How does an antibody grip a surface that mixes greasy side chains with charges of both signs? On this DUF2087 domain-containing protein from Planctomycetota, a largely helical site sets leucines and prolines among arginines, glutamines and acids. A binder has to cover the nonpolar parts without leaving a charge in bad company.

Target: MAAGRDSVQIKRIRNEVLVALRTVYPAAMQADQIMRSLLPLFPTLEFDAFRRDLHYLLEKGYLLRVVSEHEADERLTAWRRRWFRLSVTGMEIADELITDPALSDS

Starting antibody Fv: VH: QVQLQQSGPELVRPGVSVKISCKGSGYTFTRSSDHWVKQSHAESLEWIGVISLYDRKSNYNQKFKDKATMTVDISSSTAYLELARLTSEDSAIYYCARFTLSGQINMYWGQGTLVTVSS VL: DIVMTQTPKFLLVSAGDKVTITCKASQSDFLEATWYQQKPGQSPKLLIYYTSMRATGVPDRFTGSGYGTDFTFTISTVQAEDLAVYFCQQYYDTPFTFGGGTKVEIK

All structures and binding outcomes here come from scoring modelled interfaces, not from measurement. Numbering runs sequentially along each chain. Antibody residues are marked heavy or light, and each round is compared with the template, the best design so far.

## Round 1: Two aromatics

What does heavy Y54F + light F30G do? Heavy Y54, in CDR-H2, rests against target V8, Q9 and R12. Light F30, in CDR-L1, covers target Q30, Q33 and R81.

Prediction: The pair comes out ahead and becomes the template. Heavy F54 keeps target V8 and R12, light G30 only grazes target Q33, and heavy K57 gains a hydrogen bond to target Q9. Neither change can be credited alone.

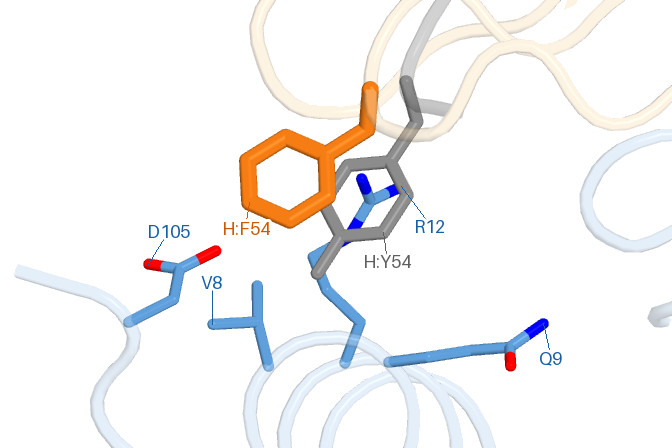
Heavy Y54F near target V8, Q9 and R12, with the old side chain gray, the new one orange and target residues blue. Each close-up shows one of several predicted models, with close polar atoms joined by dashes; the text counts only contacts that most of the models share.

## Round 2: Light 92

How does light Y92E fare? This CDR-L3 tyrosine hydrogen-bonds to target D32, lies against target R36 and holds that arginine with a backbone hydrogen bond.

Prediction: The design is far less likely to bind, by the model, which cannot place it reliably. Glutamate probably loses the ring's packing while bringing a negative charge toward target D32.

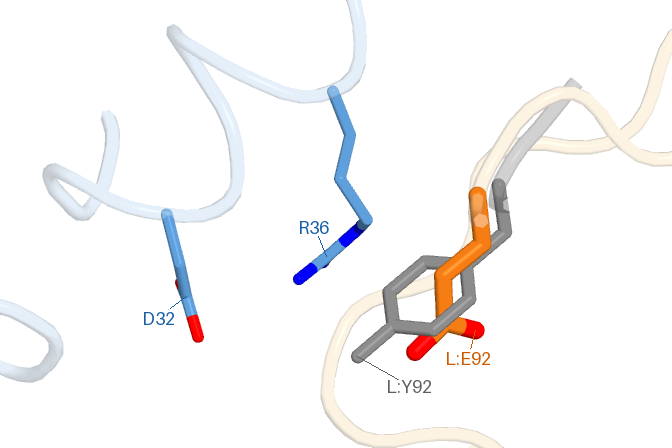
Light Y92E with target D32 and R36.

## Round 3: Two glutamates

What about heavy D55E + heavy G103E? Heavy D55, in CDR-H2, hydrogen-bonds to target Q9, while heavy G103, in CDR-H3, brushes target V19 and T23.

Prediction: This pair falls behind. Heavy E55 touches target Q9 without the hydrogen bond, and heavy E103 only skims target V19. Light D93 also loses its salt bridge to target R36. Either change could be responsible.

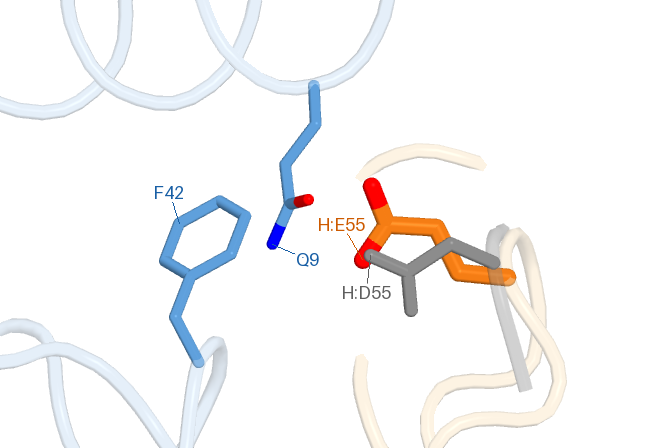
Heavy D55E with target Q9 and F42.

## Round 4: Heavy 52

What does the extra methyl of heavy S52T do? The CDR-H2 serine makes only faint contact with target L41.

Prediction: Binding becomes less likely, by the model. Threonine adds a hydrogen bond to the backbone of target L41, and light Y49 meets target T23, so the contacts do not explain the setback.

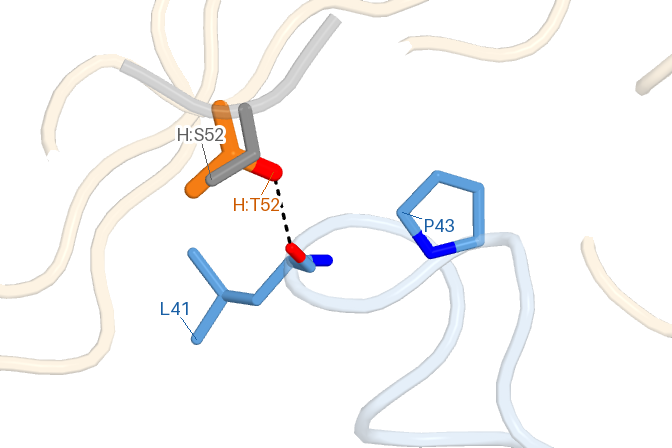
Heavy S52T with target L41 and P43.

## Round 5: Heavy 99

How does the interface respond to heavy F99V? This CDR-H3 ring sits against target P40 and L41.

Prediction: The variant lands far behind, with no dependable binding arrangement. Valine is nonpolar too, but probably too short to cover the same patch.

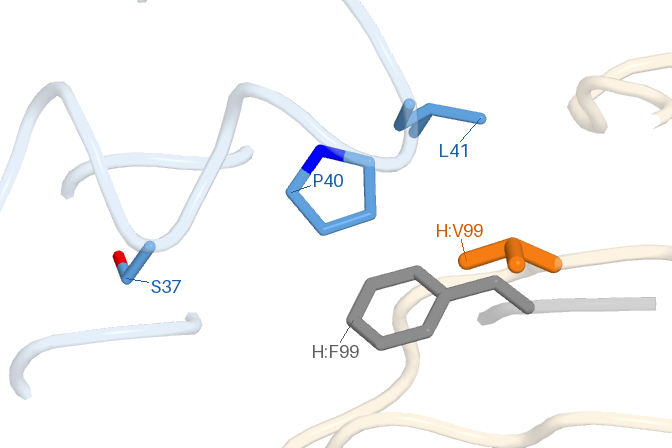
Heavy F99V with target S37, P40 and L41.

## Round 6: Tyrosine at light 30

What follows from light G30Y? The template's glycine hardly reaches target Q33.

Prediction: The two designs come out about level, so glycine stays. Tyrosine covers target Q30, Q33 and R81, as the original phenylalanine did, but that extra contact brings no apparent benefit.

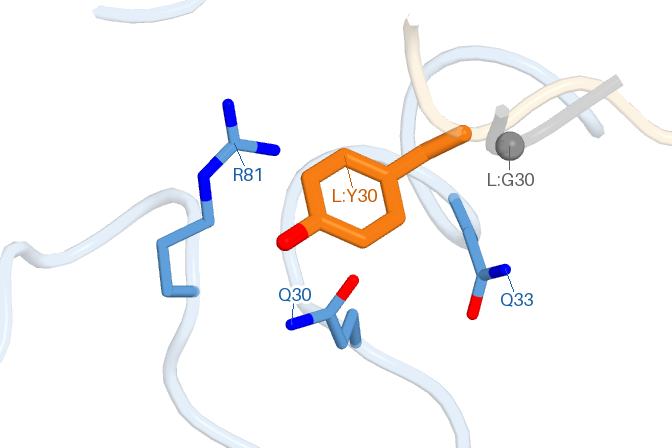
Light G30Y with target Q30, Q33 and R81.

## Round 7: Leucine at light 30

And light G30L, which replaces the same glycine at the edge of target Q33?

Prediction: Leucine is more likely to bind, by the model, and joins the template. It nestles against target D32 and Q33, and light Y92 now also presses against target D32. A branched, medium-sized side chain may fit this spot better than a flat ring or a gap.

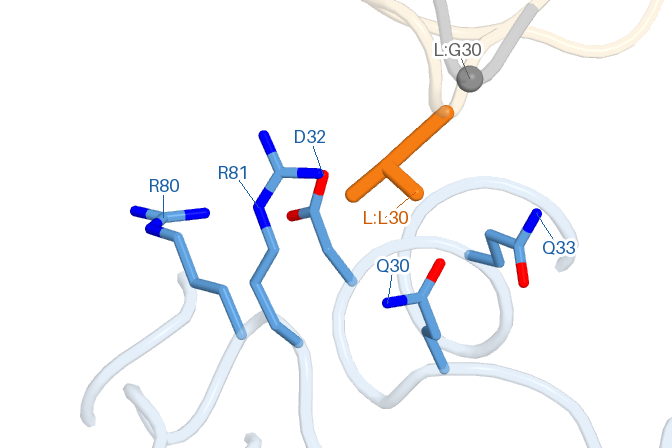
Light G30L with target Q30, D32, Q33, R80 and R81.

## Round 8: Aspartate at light 30

What happens with light L30D? The leucine lies against target D32 and Q33.

Prediction: The design drops far behind. Aspartate sits close to target D32, so repulsion between the acids is a likely cause. Light Y92 also loses its packing there, and heavy N59 its hydrogen bond to the backbone of target P43.

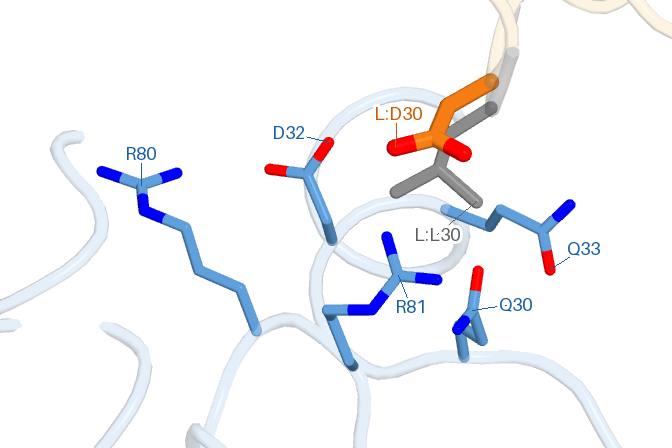
Light L30D with target Q30, D32, Q33, R80 and R81.

## Round 9: Heavy 55

What does heavy D55E do on its own? The aspartate hydrogen-bonds to target Q9.

Prediction: By the model, binding is much less likely. Glutamate moves to target F42, P43 and T44, hydrogen-bonding to the last, while heavy K57 loses its bond to target Q9 and heavy N59 its bond to target P43. As in round 3, the longer acid misses the hydrogen bond to target Q9, suggesting that reach matters as well as charge.

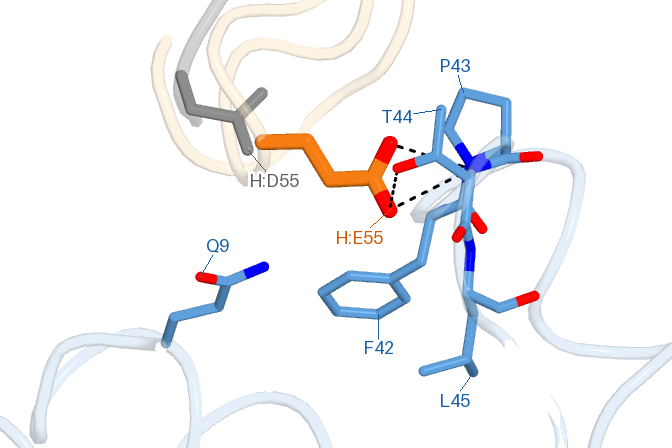
Heavy D55E with target Q9, F42, P43 and T44, the old binder laid onto the new pose.

## Round 10: Leucine at heavy 54

How does heavy F54L compare? In the current template, the ring contacts target R12, L41 and F42.

Prediction: Neither design has a clear edge, and phenylalanine remains. Leucine meets the same residues, so aromaticity seems optional here.

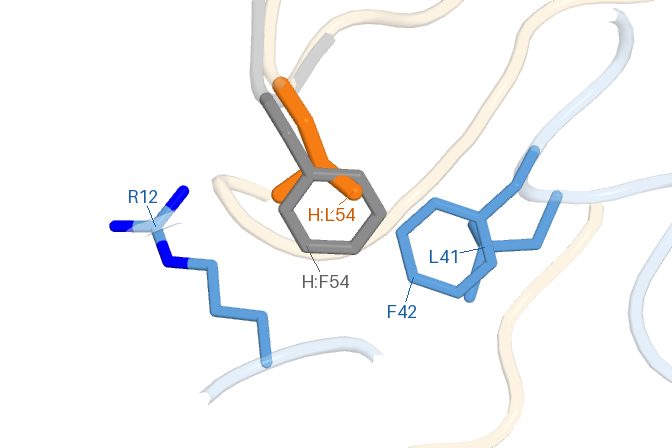
Heavy F54L with target R12, L41 and F42.

## Round 11: Heavy 58

What does a positive charge do in heavy S58K? This CDR-H2 serine lies at the fringe of target P43 and T44.

Prediction: The likelihood of binding is essentially unchanged, and serine is kept. Lysine stays just as peripheral, which probably explains the tolerance.

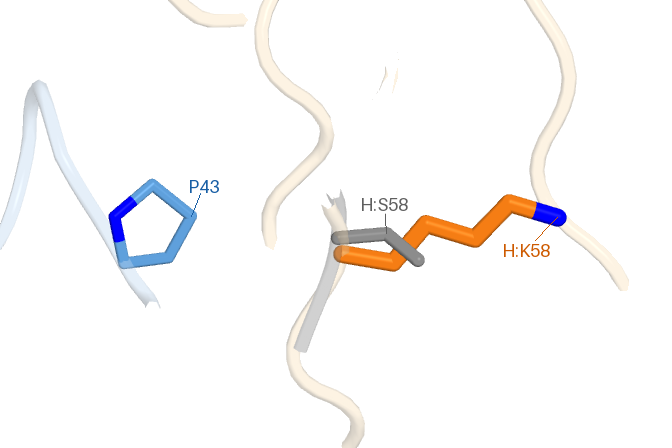
Heavy S58K with target P43.

## Round 12: Tyrosine at heavy 54

What if heavy F54Y restores the starting hydroxyl? The phenylalanine lies against target R12, L41 and F42.

Prediction: The result is roughly a tie, leaving the template as it is. Tyrosine contacts target V8 instead. This position appears to accept several bulky side chains, and the hydroxyl matters little in this setting.

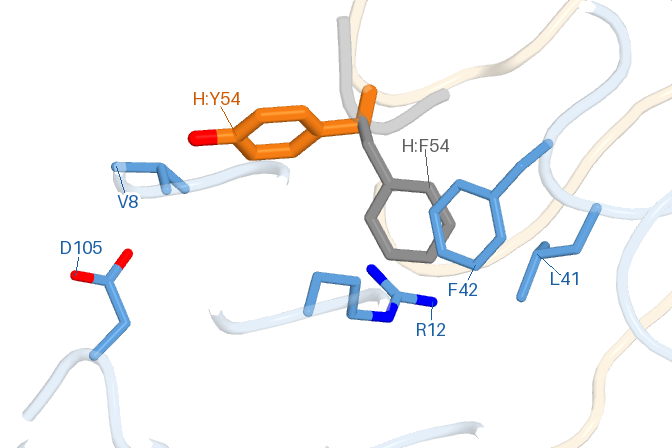
Heavy F54Y with target V8, R12, L41 and F42.

## Round 13: Light 32

What comes of light E32L? This CDR-L1 glutamate hydrogen-bonds to target Q33.

Prediction: Leucine pulls ahead and is carried forward. It lies against target Q33, trading the hydrogen bond for packing. Burying an acid means stripping away water, and that may have cost more than the bond repaid.

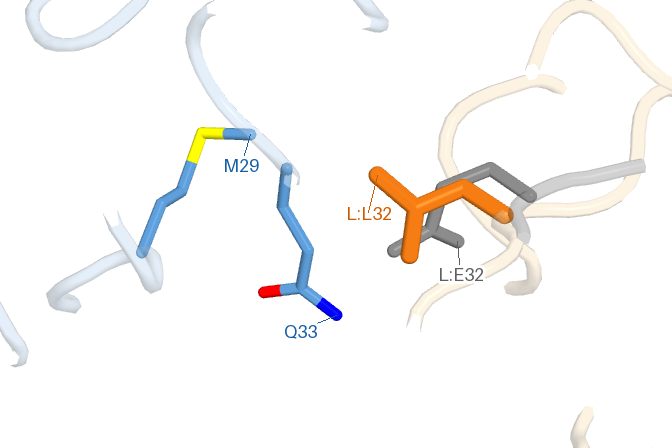
Light E32L with target M29 and Q33.

## Round 14: Light 93

What does the charge reversal light D93R do? The CDR-L3 aspartate forms a salt bridge with target R36.

Prediction: The model finds this design far less likely to bind. Arginine makes no lasting target contact, and packing disappears between light Y92 and target D32 and between light F96 and target P40. Replacing an attraction with a like charge probably unsettles the loop.

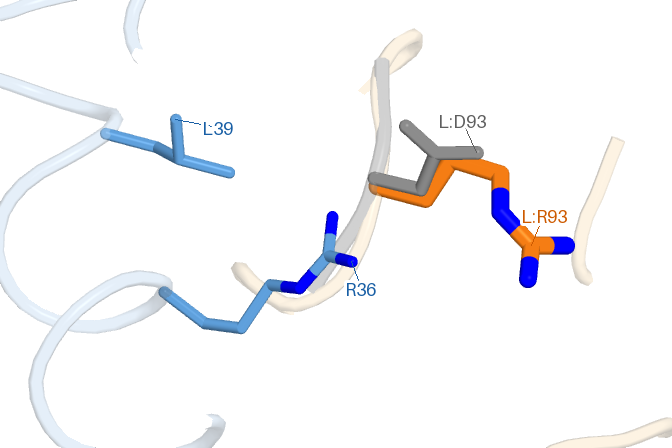
Light D93R with target R36 and L39.

## Round 15: Light 29

How does light D29K play out? This CDR-L1 aspartate pairs with target R81 in a salt bridge.

Prediction: It comes out behind. Lysine finds no stable partner, and although light L30 gains target W83, it loses target D32. The broken salt bridge is the likeliest cause.

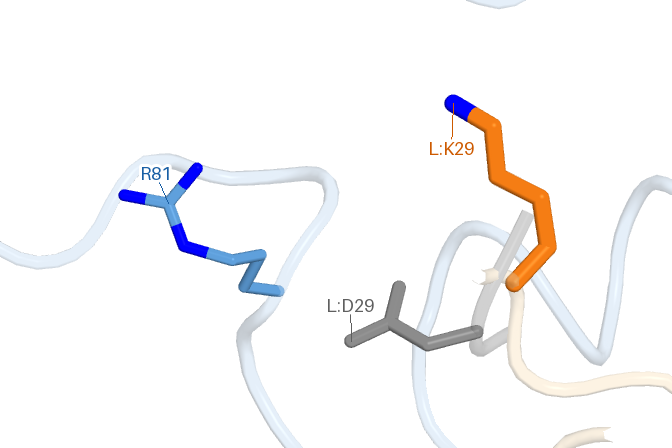
Light D29K with target R81.

## What this target wants

The best design is the round 13 template, which differs from the start by heavy Y54F + light F30L + light E32L. It comes out far ahead of the starting antibody in the prediction, though its modelled interface is only moderately certain.

Final antibody Fv: VH: QVQLQQSGPELVRPGVSVKISCKGSGYTFTRSSDHWVKQSHAESLEWIGVISLFDRKSNYNQKFKDKATMTVDISSSTAYLELARLTSEDSAIYYCARFTLSGQINMYWGQGTLVTVSS VL: DIVMTQTPKFLLVSAGDKVTITCKASQSDLLLATWYQQKPGQSPKLLIYYTSMRATGVPDRFTGSGYGTDFTFTISTVQAEDLAVYFCQQYYDTPFTFGGGTKVEIK

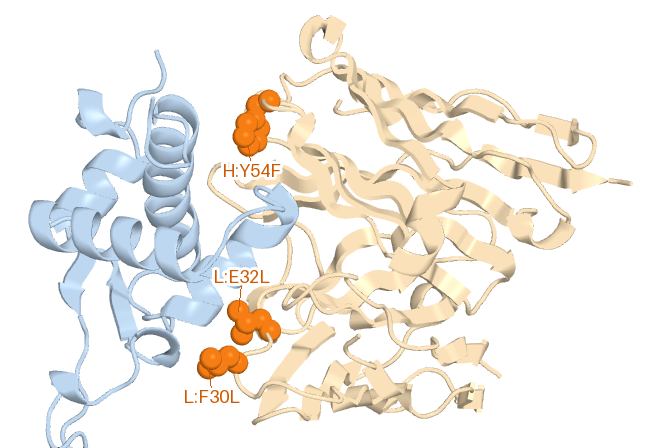
The final complex, with the target pale blue, the binder pale orange and side chains that differ from the start as orange spheres.

The predictions favor a large nonpolar side chain at heavy 99, where phenylalanine covers target P40 and L41. Light Y91 and F96 and heavy S33 and H35 also surround this patch, though they were never varied. Along target D32 and Q33, the model prefers leucines at light 30 and 32 and tyrosine at light 92. It favors aspartates at light 93 and 29 facing target R36 and R81, and the short acid at heavy 55 for target Q9. Heavy 54 accepts phenylalanine, leucine or tyrosine, and heavy 58 serine or lysine.

The predictions argue against acids near target D32, positive charges opposite those arginines, valine at heavy 99, glutamate at heavy 55 and threonine at heavy 52. Here, an added hydrogen bond or a broader contact does not by itself mean better predicted binding.